Substitutions in a nanobody designed against an actinomycete cupin domain protein

The target was an (S)-ureidoglycine aminohydrolase cupin domain-containing protein from Actinomycetes, possibly a single domain of it. The site comprised strands bearing hydrophobic side chains, among many acidic residues on the strands and adjoining loops.

Target sequence: MSTESAVPRVLSPDVRSHPLESDELDPSDVVAGAPATASAGLAELGGIEVGIWEITEGTVRDTEADEIFVVLSGSGTVTFEDGAVLELGPGIAVRLRAGERTVWEIRDRLRKIYVV

Starting nanobody: QVQLQESGGGLVQPGSSLRLSCAASGFSFSFAFMHWVRQAPGKGPEWVSIISFGGLVINYATSVKGRFSISRDNPSKTLYLQMNSLRPEDSAVYYCARSPSSYYSENADEIPYDYRGQGTQVTVSS

Computed backbone of the complex, before any changes:
Amino acid sequence: MSTESAVPRVLSPDVRSHPLESDELDPSDVVAGAPATASAGLAELGGIEVGIWEITEGTVRDTEADEIFVVLSGSGTVTFEDGAVLELGPGIAVRLRAGERTVWEIRDRLRKIYVV
Amino acid sequence: QVQLQESGGGLVQPGSSLRLSCAASGFSFSFAFMHWVRQAPGKGPEWVSIISFGGLVINYATSVKGRFSISRDNPSKTLYLQMNSLRPEDSAVYYCARSPSSYYSENADEIPYDYRGQGTQVTVSS
Repeated sequence: MSTESAVPRVLSPDVRSHPLESDELDPSDVVAGAPATASAGLAELGGIEVGIWEITEGTVRDTEADEIFVVLSGSGTVTFEDGAVLELGPGIAVRLRAGERTVWEIRDRLRKIYVV
Repeated sequence: QVQLQESGGGLVQPGSSLRLSCAASGFSFSFAFMHWVRQAPGKGPEWVSIISFGGLVINYATSVKGRFSISRDNPSKTLYLQMNSLRPEDSAVYYCARSPSSYYSENADEIPYDYRGQGTQVTVSS
């Protein structure tokens, strides 16, 4: 049991407006526009991290990690190598598998909860 | 293209401290599990530590727990390893490595990392 600090019961008063820390995309992953990303970790639970991620309008390539996410706000699509296209919007929950190559087309600034 | 560049190694006396850095580029750094792995001459690779996307999940090999501290600074795309109370058995080439999975094992050969840097040499001797 840790004695240095306790995890507060309320991790964020509102995940939709929780302050995020900017992260620079590699320019080689930008397909269109000038998207920017930001994120913040919220908590650890049982060896799993839960946090928030956000991306602004644009199109990016990515190679995915093992992840579950739930979209809080925004819109766009994610396209997988097998040709599957998922429409993203508030409330969708998606499972990503390590190594999947994807293209994300963000139409409206998208914020998601991630679980990794 | 993915690049990982370690630095901060050197020759130090037992009991000393060193801080290793790993500069990353070519991928979304904040959305990757990062590891430190080390390899001494004539030995297989040894896993040292893992850190999650936001730095909230951290684990260490038993041989370094309590002496080493992993951290990351996502805005600057840099991974760190603070090494305190260094011992001669800590002498090795230290590599940072990226993995798409949260899986870790004290057997570094079982870890599914997909990129590794060129390494930085740490030598602990009198």

All structures and outcomes were computational predictions, and none was verified experimentally. Residues are numbered sequentially along each chain, not by an antibody scheme.

In the starting model, the nanobody's CDR1 lay against target D23 and W53, CDR2 surrounded target E49, and CDR3 met the loop containing target D66. Each mutant was built on and compared with the working design, the best sequence up to that point.

The first substitution, L56→Y, replaced a CDR2 leucine that rested against target G41, L42, A43 and E49 and hydrogen-bonded to E49 through its backbone. The calculation disfavored it. No reliable pose emerged, so any crowding by the larger ring remained conjecture.

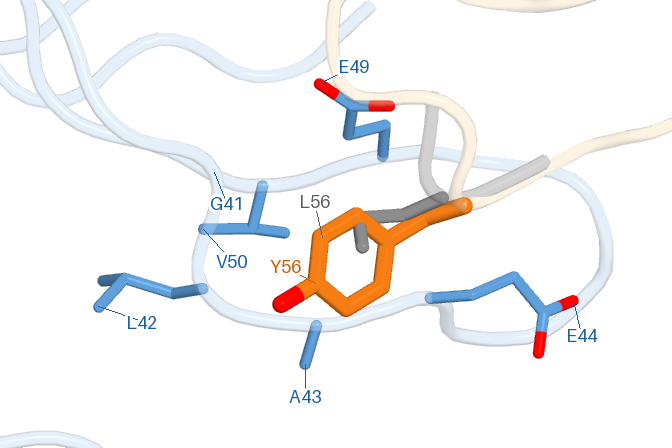
L56→Y near target G41, L42, A43 and E49, with the old side chain gray, the new one orange and target residues blue. Only one of the repeated predictions is pictured each time, with dashes for its possible hydrogen bonds; the text follows the consensus of the predictions, so the two can differ.

F31→Y in CDR1 was paired with F53→T in CDR2. Binder F31 had contacted target W53 and Y114, and binder F53 target A65, Y114 and V116. The pair was disfavored and could not be placed with confidence. Both substitutions added polarity at a hydrophobic patch, but their effects could not be separated.

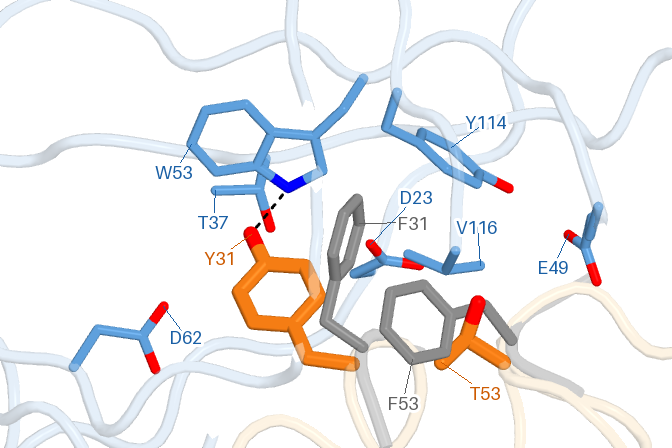
F31→Y and F53→T near target W53, Y114 and V116.

F53→M exchanged the ring lying on target A65, Y114 and V116 for a flexible chain. The calculation showed no clear preference, and phenylalanine was retained. Methionine kept only the V116 contact, while binder F33 reached target A65, perhaps compensating.

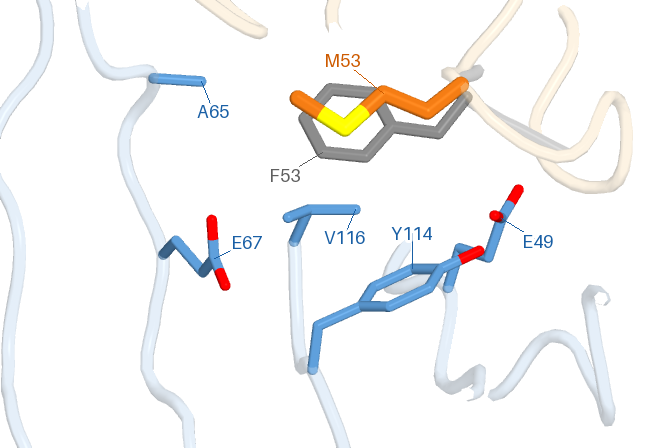
F53→M beside target A65, Y114 and V116.

F53→D put a carboxylate in place of the same ring. This mutant was strongly disfavored and had no dependable pose. Aspartate probably gave up hydrophobic packing while bringing negative charge near target E49 and E67.

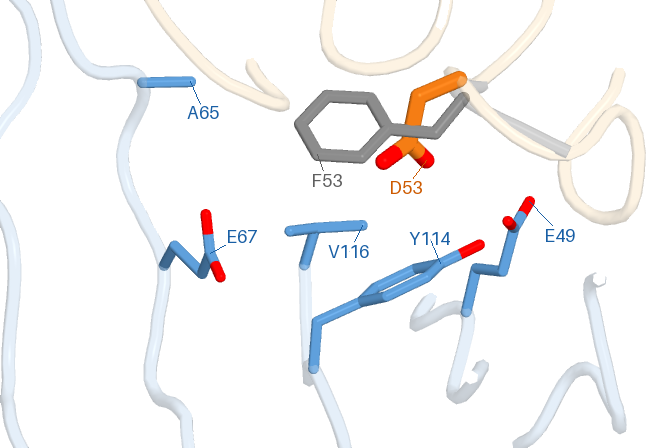
F53→D overlaid on the earlier pose, with target E49, E67, Y114 and V116.

V57→H altered a CDR2 valine seated against target E44, G47 and E49. The calculation strongly disfavored it and gave no trustworthy placement. The larger, more polar imidazole may have fitted poorly against this turn of the target.

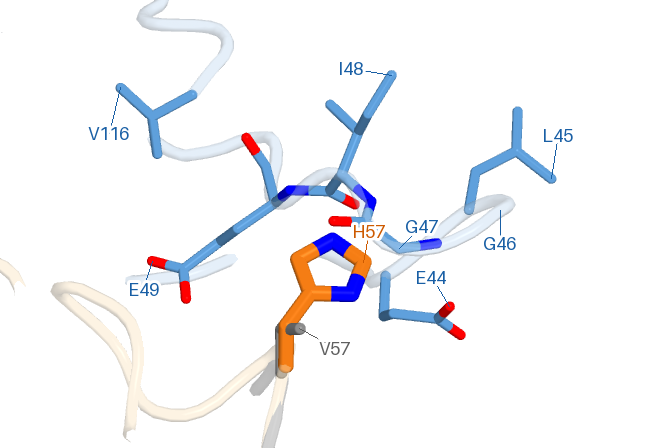
V57→H overlaid on the earlier pose, with target E44, G47 and E49.

In CDR3, P100→L replaced a proline that touched target A65 and A98 and shared a backbone hydrogen bond with target D66. Strongly favored by the calculation, this mutant became the working design. Leucine preserved those interactions and also reached target E64, although binder F31 lost contact with target Y114. The longer side chain may have covered the two alanines better, or removing proline may have relaxed the loop.

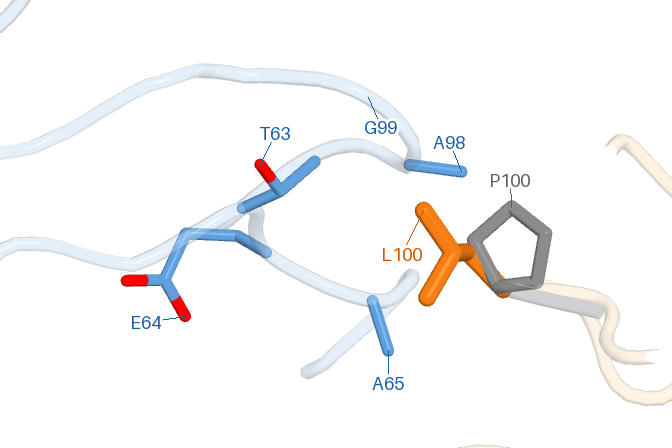
P100→L among target E64, A65 and A98.

F53→I and L56→Y together changed the CDR2 residues facing the target's V116 patch and its G41 to A43 stretch, respectively. The combination was strongly disfavored. Isoleucine held target Y114 and V116 but lost A65, while tyrosine added a hydrogen bond to the target G41 backbone. Binder F31, V57 and L100 each lost a contact, suggesting a wider disturbance of the fit.

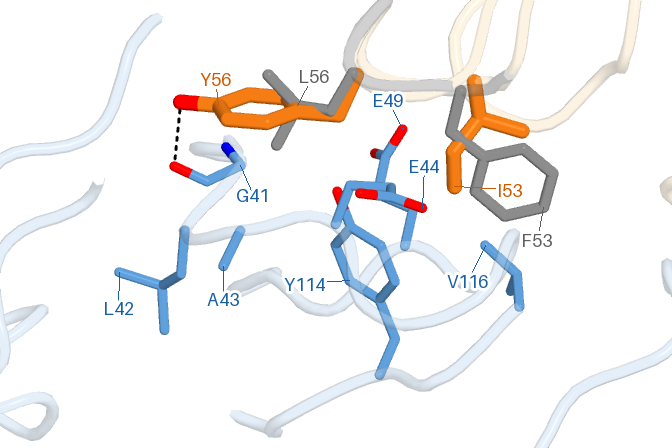
F53→I and L56→Y with target G41, A43, E49, Y114 and V116.

The next mutant combined F27→K in CDR1 with Y113→F in CDR3. Binder F27 had only grazed target D26 and D29, and binder Y113 had no persistent contact. The calculation favored the pair, and both substitutions were carried forward. Neither new residue engaged the target more closely, so direct contacts did not explain the gain. A lysine near two aspartates may have improved the electrostatics, but neither substitution was tested alone.

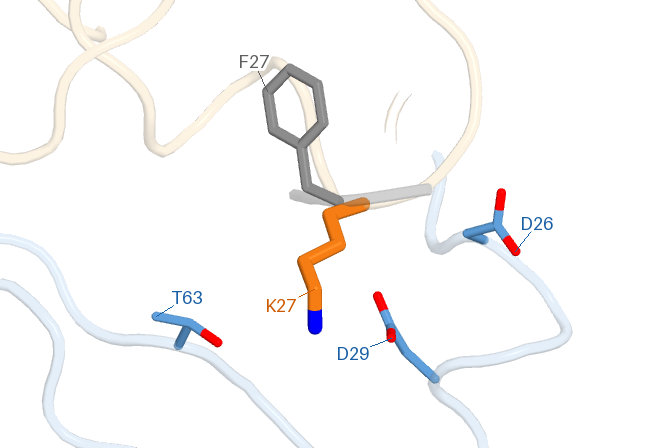
F27→K near target D26, D29 and T63.

F53→W and L100→Y enlarged two residues, the first then resting on target Y114 and the second on target A65 and A98. This mutant was strongly disfavored. Tryptophan made only glancing contacts, tyrosine traded target A65 for T63, and binder G55 lost its backbone hydrogen bond to target E49. One or both rings may have been too bulky.

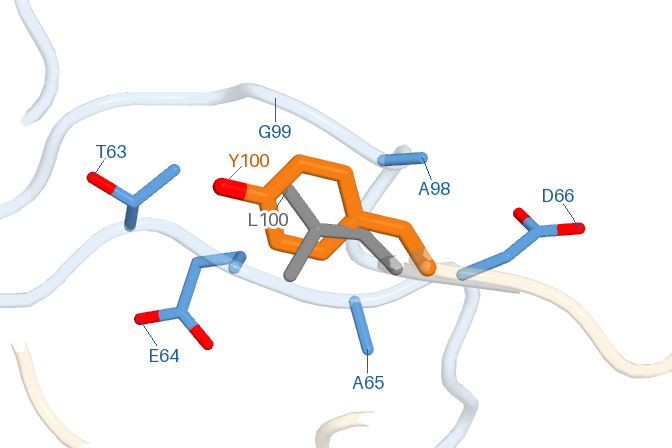
L100→Y with target T63, A65, D66 and A98.

L100→I swapped the leucine on target A65 and A98 for its isomer. The calculation strongly disfavored the change. Isoleucine kept both contacts and the backbone bond to target D66, although binder S52 no longer lay against target E49. These small differences did not account for so large an effect; branching at the β-carbon may have suited the loop poorly.

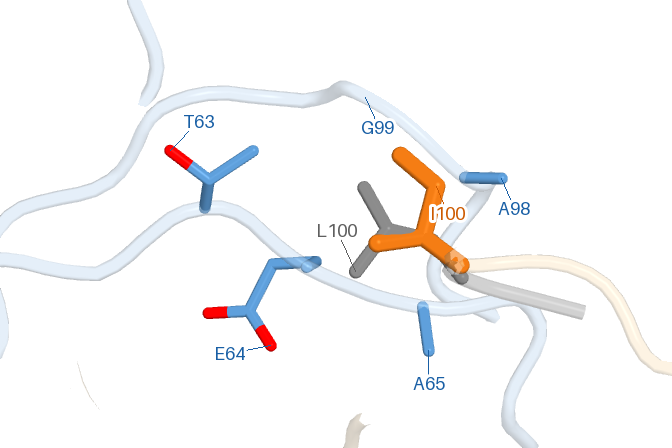
L100→I beside target E64, A65 and A98.

S30→K, at a CDR1 serine hydrogen-bonded to target D23, was combined with L100→Y, at the leucine on target A65 and A98. The result was disfavored. Lysine left D23 to lie against target W53 and form a salt bridge with target D62, and tyrosine added target T63. The new contacts apparently did not offset losing the serine, the leucine or both.

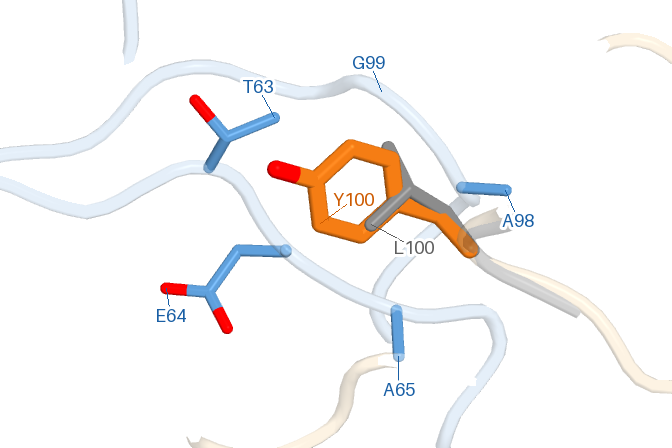
L100→Y near target T63, A65 and A98.

L56→Y was then made alone in the current working design, where leucine still contacted target G41, L42, A43 and E49. It was disfavored by the calculation. Tyrosine kept these contacts, reached target E44 and hydrogen-bonded to the target G41 backbone. The contacts therefore offered no explanation, though leucine's shape may simply have matched the surface better.

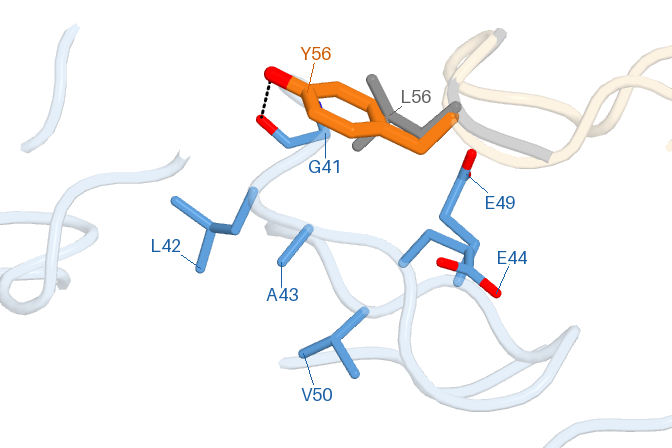
L56→Y along target G41, L42, A43, E44 and E49.

F31→R replaced the CDR1 phenylalanine that lay against target W53. The calculation favored this mutant, which became the working design. Arginine stayed on W53 and formed salt bridges with target D62, E64 and E67, while binder S28 and K77 gained hydrogen bonds to target D23 and the E24 backbone, respectively. Its long chain probably preserved the packing while pairing with the acidic cluster, outweighing repulsion from nearby target K112.

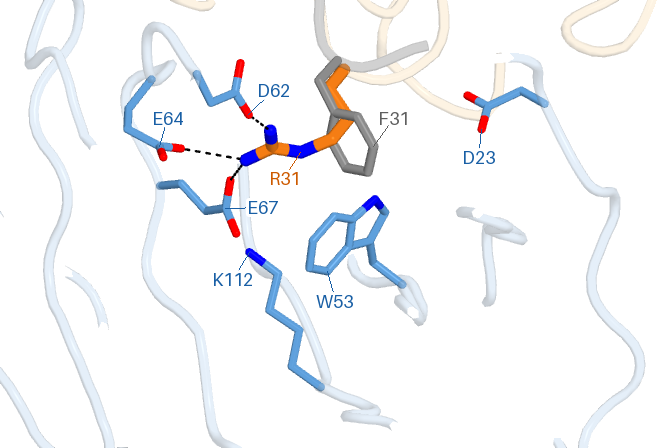
F31→R among target W53, D62, E64, E67 and K112.

F53→I, now on its own, removed the ring spanning target A65, Y114 and V116. It was disfavored, and isoleucine touched only V116. Because methionine had been tolerated with that same lone contact in an earlier background, the likelier cause was isoleucine's stiffer, β-branched shape.

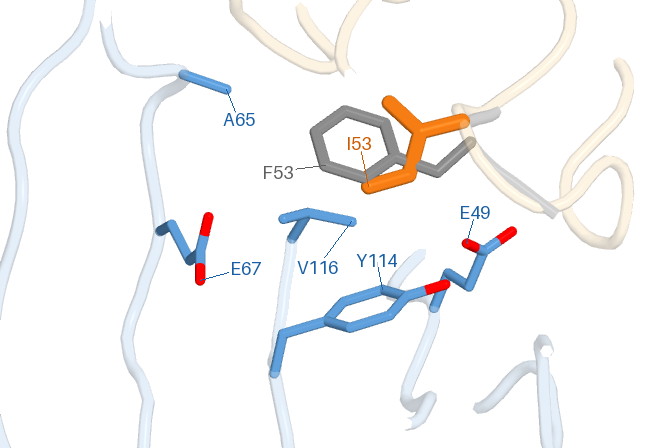
F53→I facing target A65, Y114 and V116.

V57→S and L100→Q introduced polar side chains where valine had contacted target E44, G47, I48 and E49, and leucine target A65 and A98. The calculation disfavored the pair. Serine exchanged all of valine's packing for a hydrogen bond to the target G47 backbone, whereas glutamine kept leucine's partners. Reduced hydrophobic burial at either position could have been responsible.

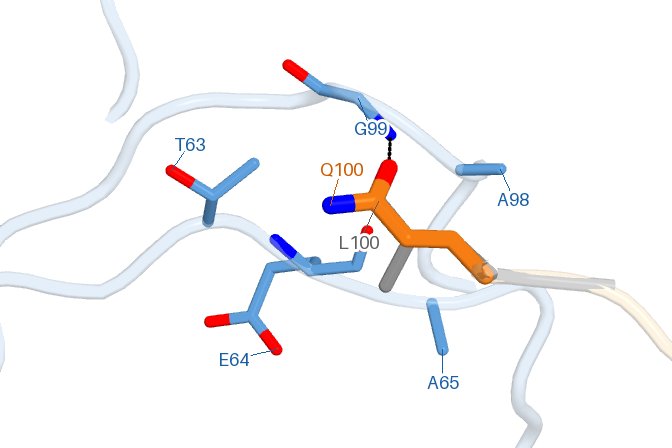
L100→Q beside target E64, A65 and A98.

K27→H replaced a lysine that by this stage formed a salt bridge with target D29. The mutant was neither favored nor disfavored, so lysine stayed. Histidine merely brushed target D26 and D29, and binder S28 lost its hydrogen bond to target D23, suggesting that neither the bridge nor that bond was essential.

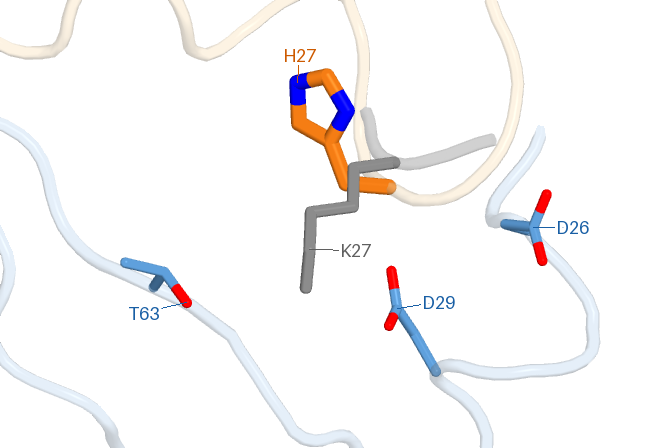
K27→H near target D26, D29 and T63.

K27→R kept the positive charge of the lysine paired with target D29. The calculation was essentially indifferent, and the working design was unchanged. Arginine made only marginal contact with target D26, D29 and T63, consistent with a tolerant position at the rim of the interface.

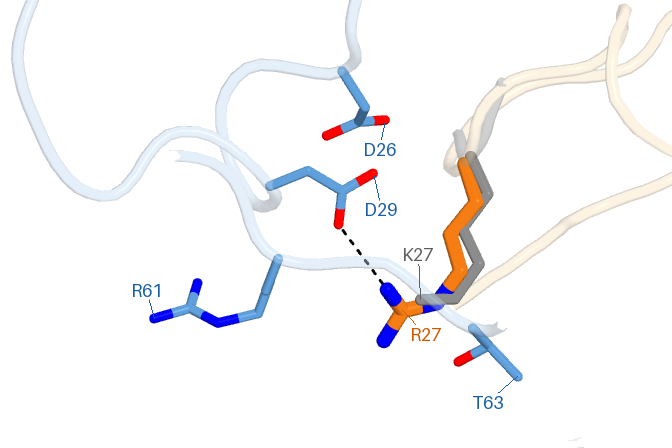
K27→R near target D26, D29, R61 and T63.

V57→A shortened the valine on target E44, G47, I48 and E49, while L100→I reshaped the leucine on target A65 and A98. Together they were strongly disfavored. Alanine scarcely reached the target, isoleucine retained leucine's contacts, and binder K77 lost its bond to the target E24 backbone. Since L100→I alone had already been costly, alanine's share was uncertain.

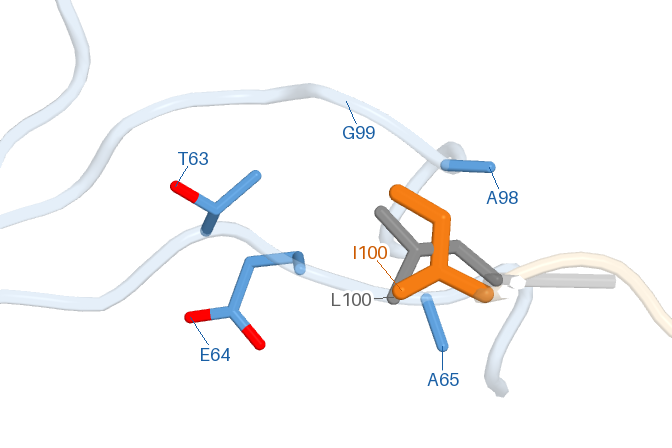
L100→I with target T63, A65 and A98.

The best design overall carried F27→K, F31→R, P100→L and Y113→F. The calculation strongly favored it over the starting nanobody and predicted its interface with confidence.

Final sequence: QVQLQESGGGLVQPGSSLRLSCAASGKSFSRAFMHWVRQAPGKGPEWVSIISFGGLVINYATSVKGRFSISRDNPSKTLYLQMNSLRPEDSAVYYCARSLSSYYSENADEIPFDYRGQGTQVTVSS

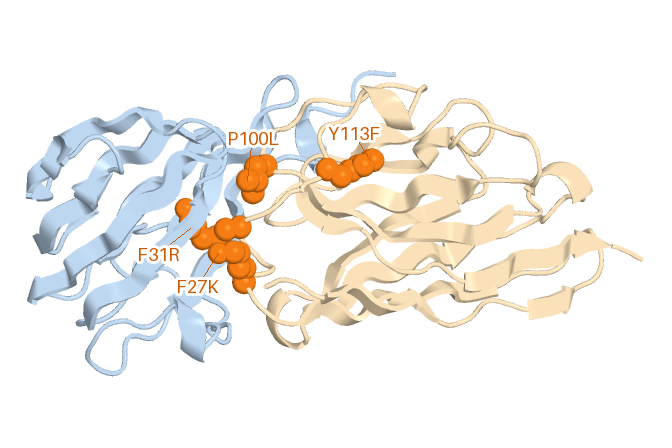
The final complex, with the target pale blue, the nanobody pale orange and side chains differing from the start as orange spheres.

Overall, the predictions favored a binder combining well-fitted hydrophobic side chains with positive charge directed at the target's acidic cluster. The clearest preferences were for leucine at binder position 100, over target A65 and A98, and arginine at position 31, across target W53 and toward D62, E64 and E67. In CDR2 they favored keeping L56, V57 and F53, with methionine tolerated at 53, in a loop whose hydrogen bonds held target E49. Binder position 27 accepted lysine, histidine or arginine.

The predictions argued against isoleucine at binder position 53 or 100, aspartate at 53, tyrosine at 56 and histidine at 57. Larger rings at 53 and 100 and smaller residues at 57 were also disfavored, though only in double mutants. Side-chain shape appeared to matter more than added contacts, which did not reliably improve predicted binding.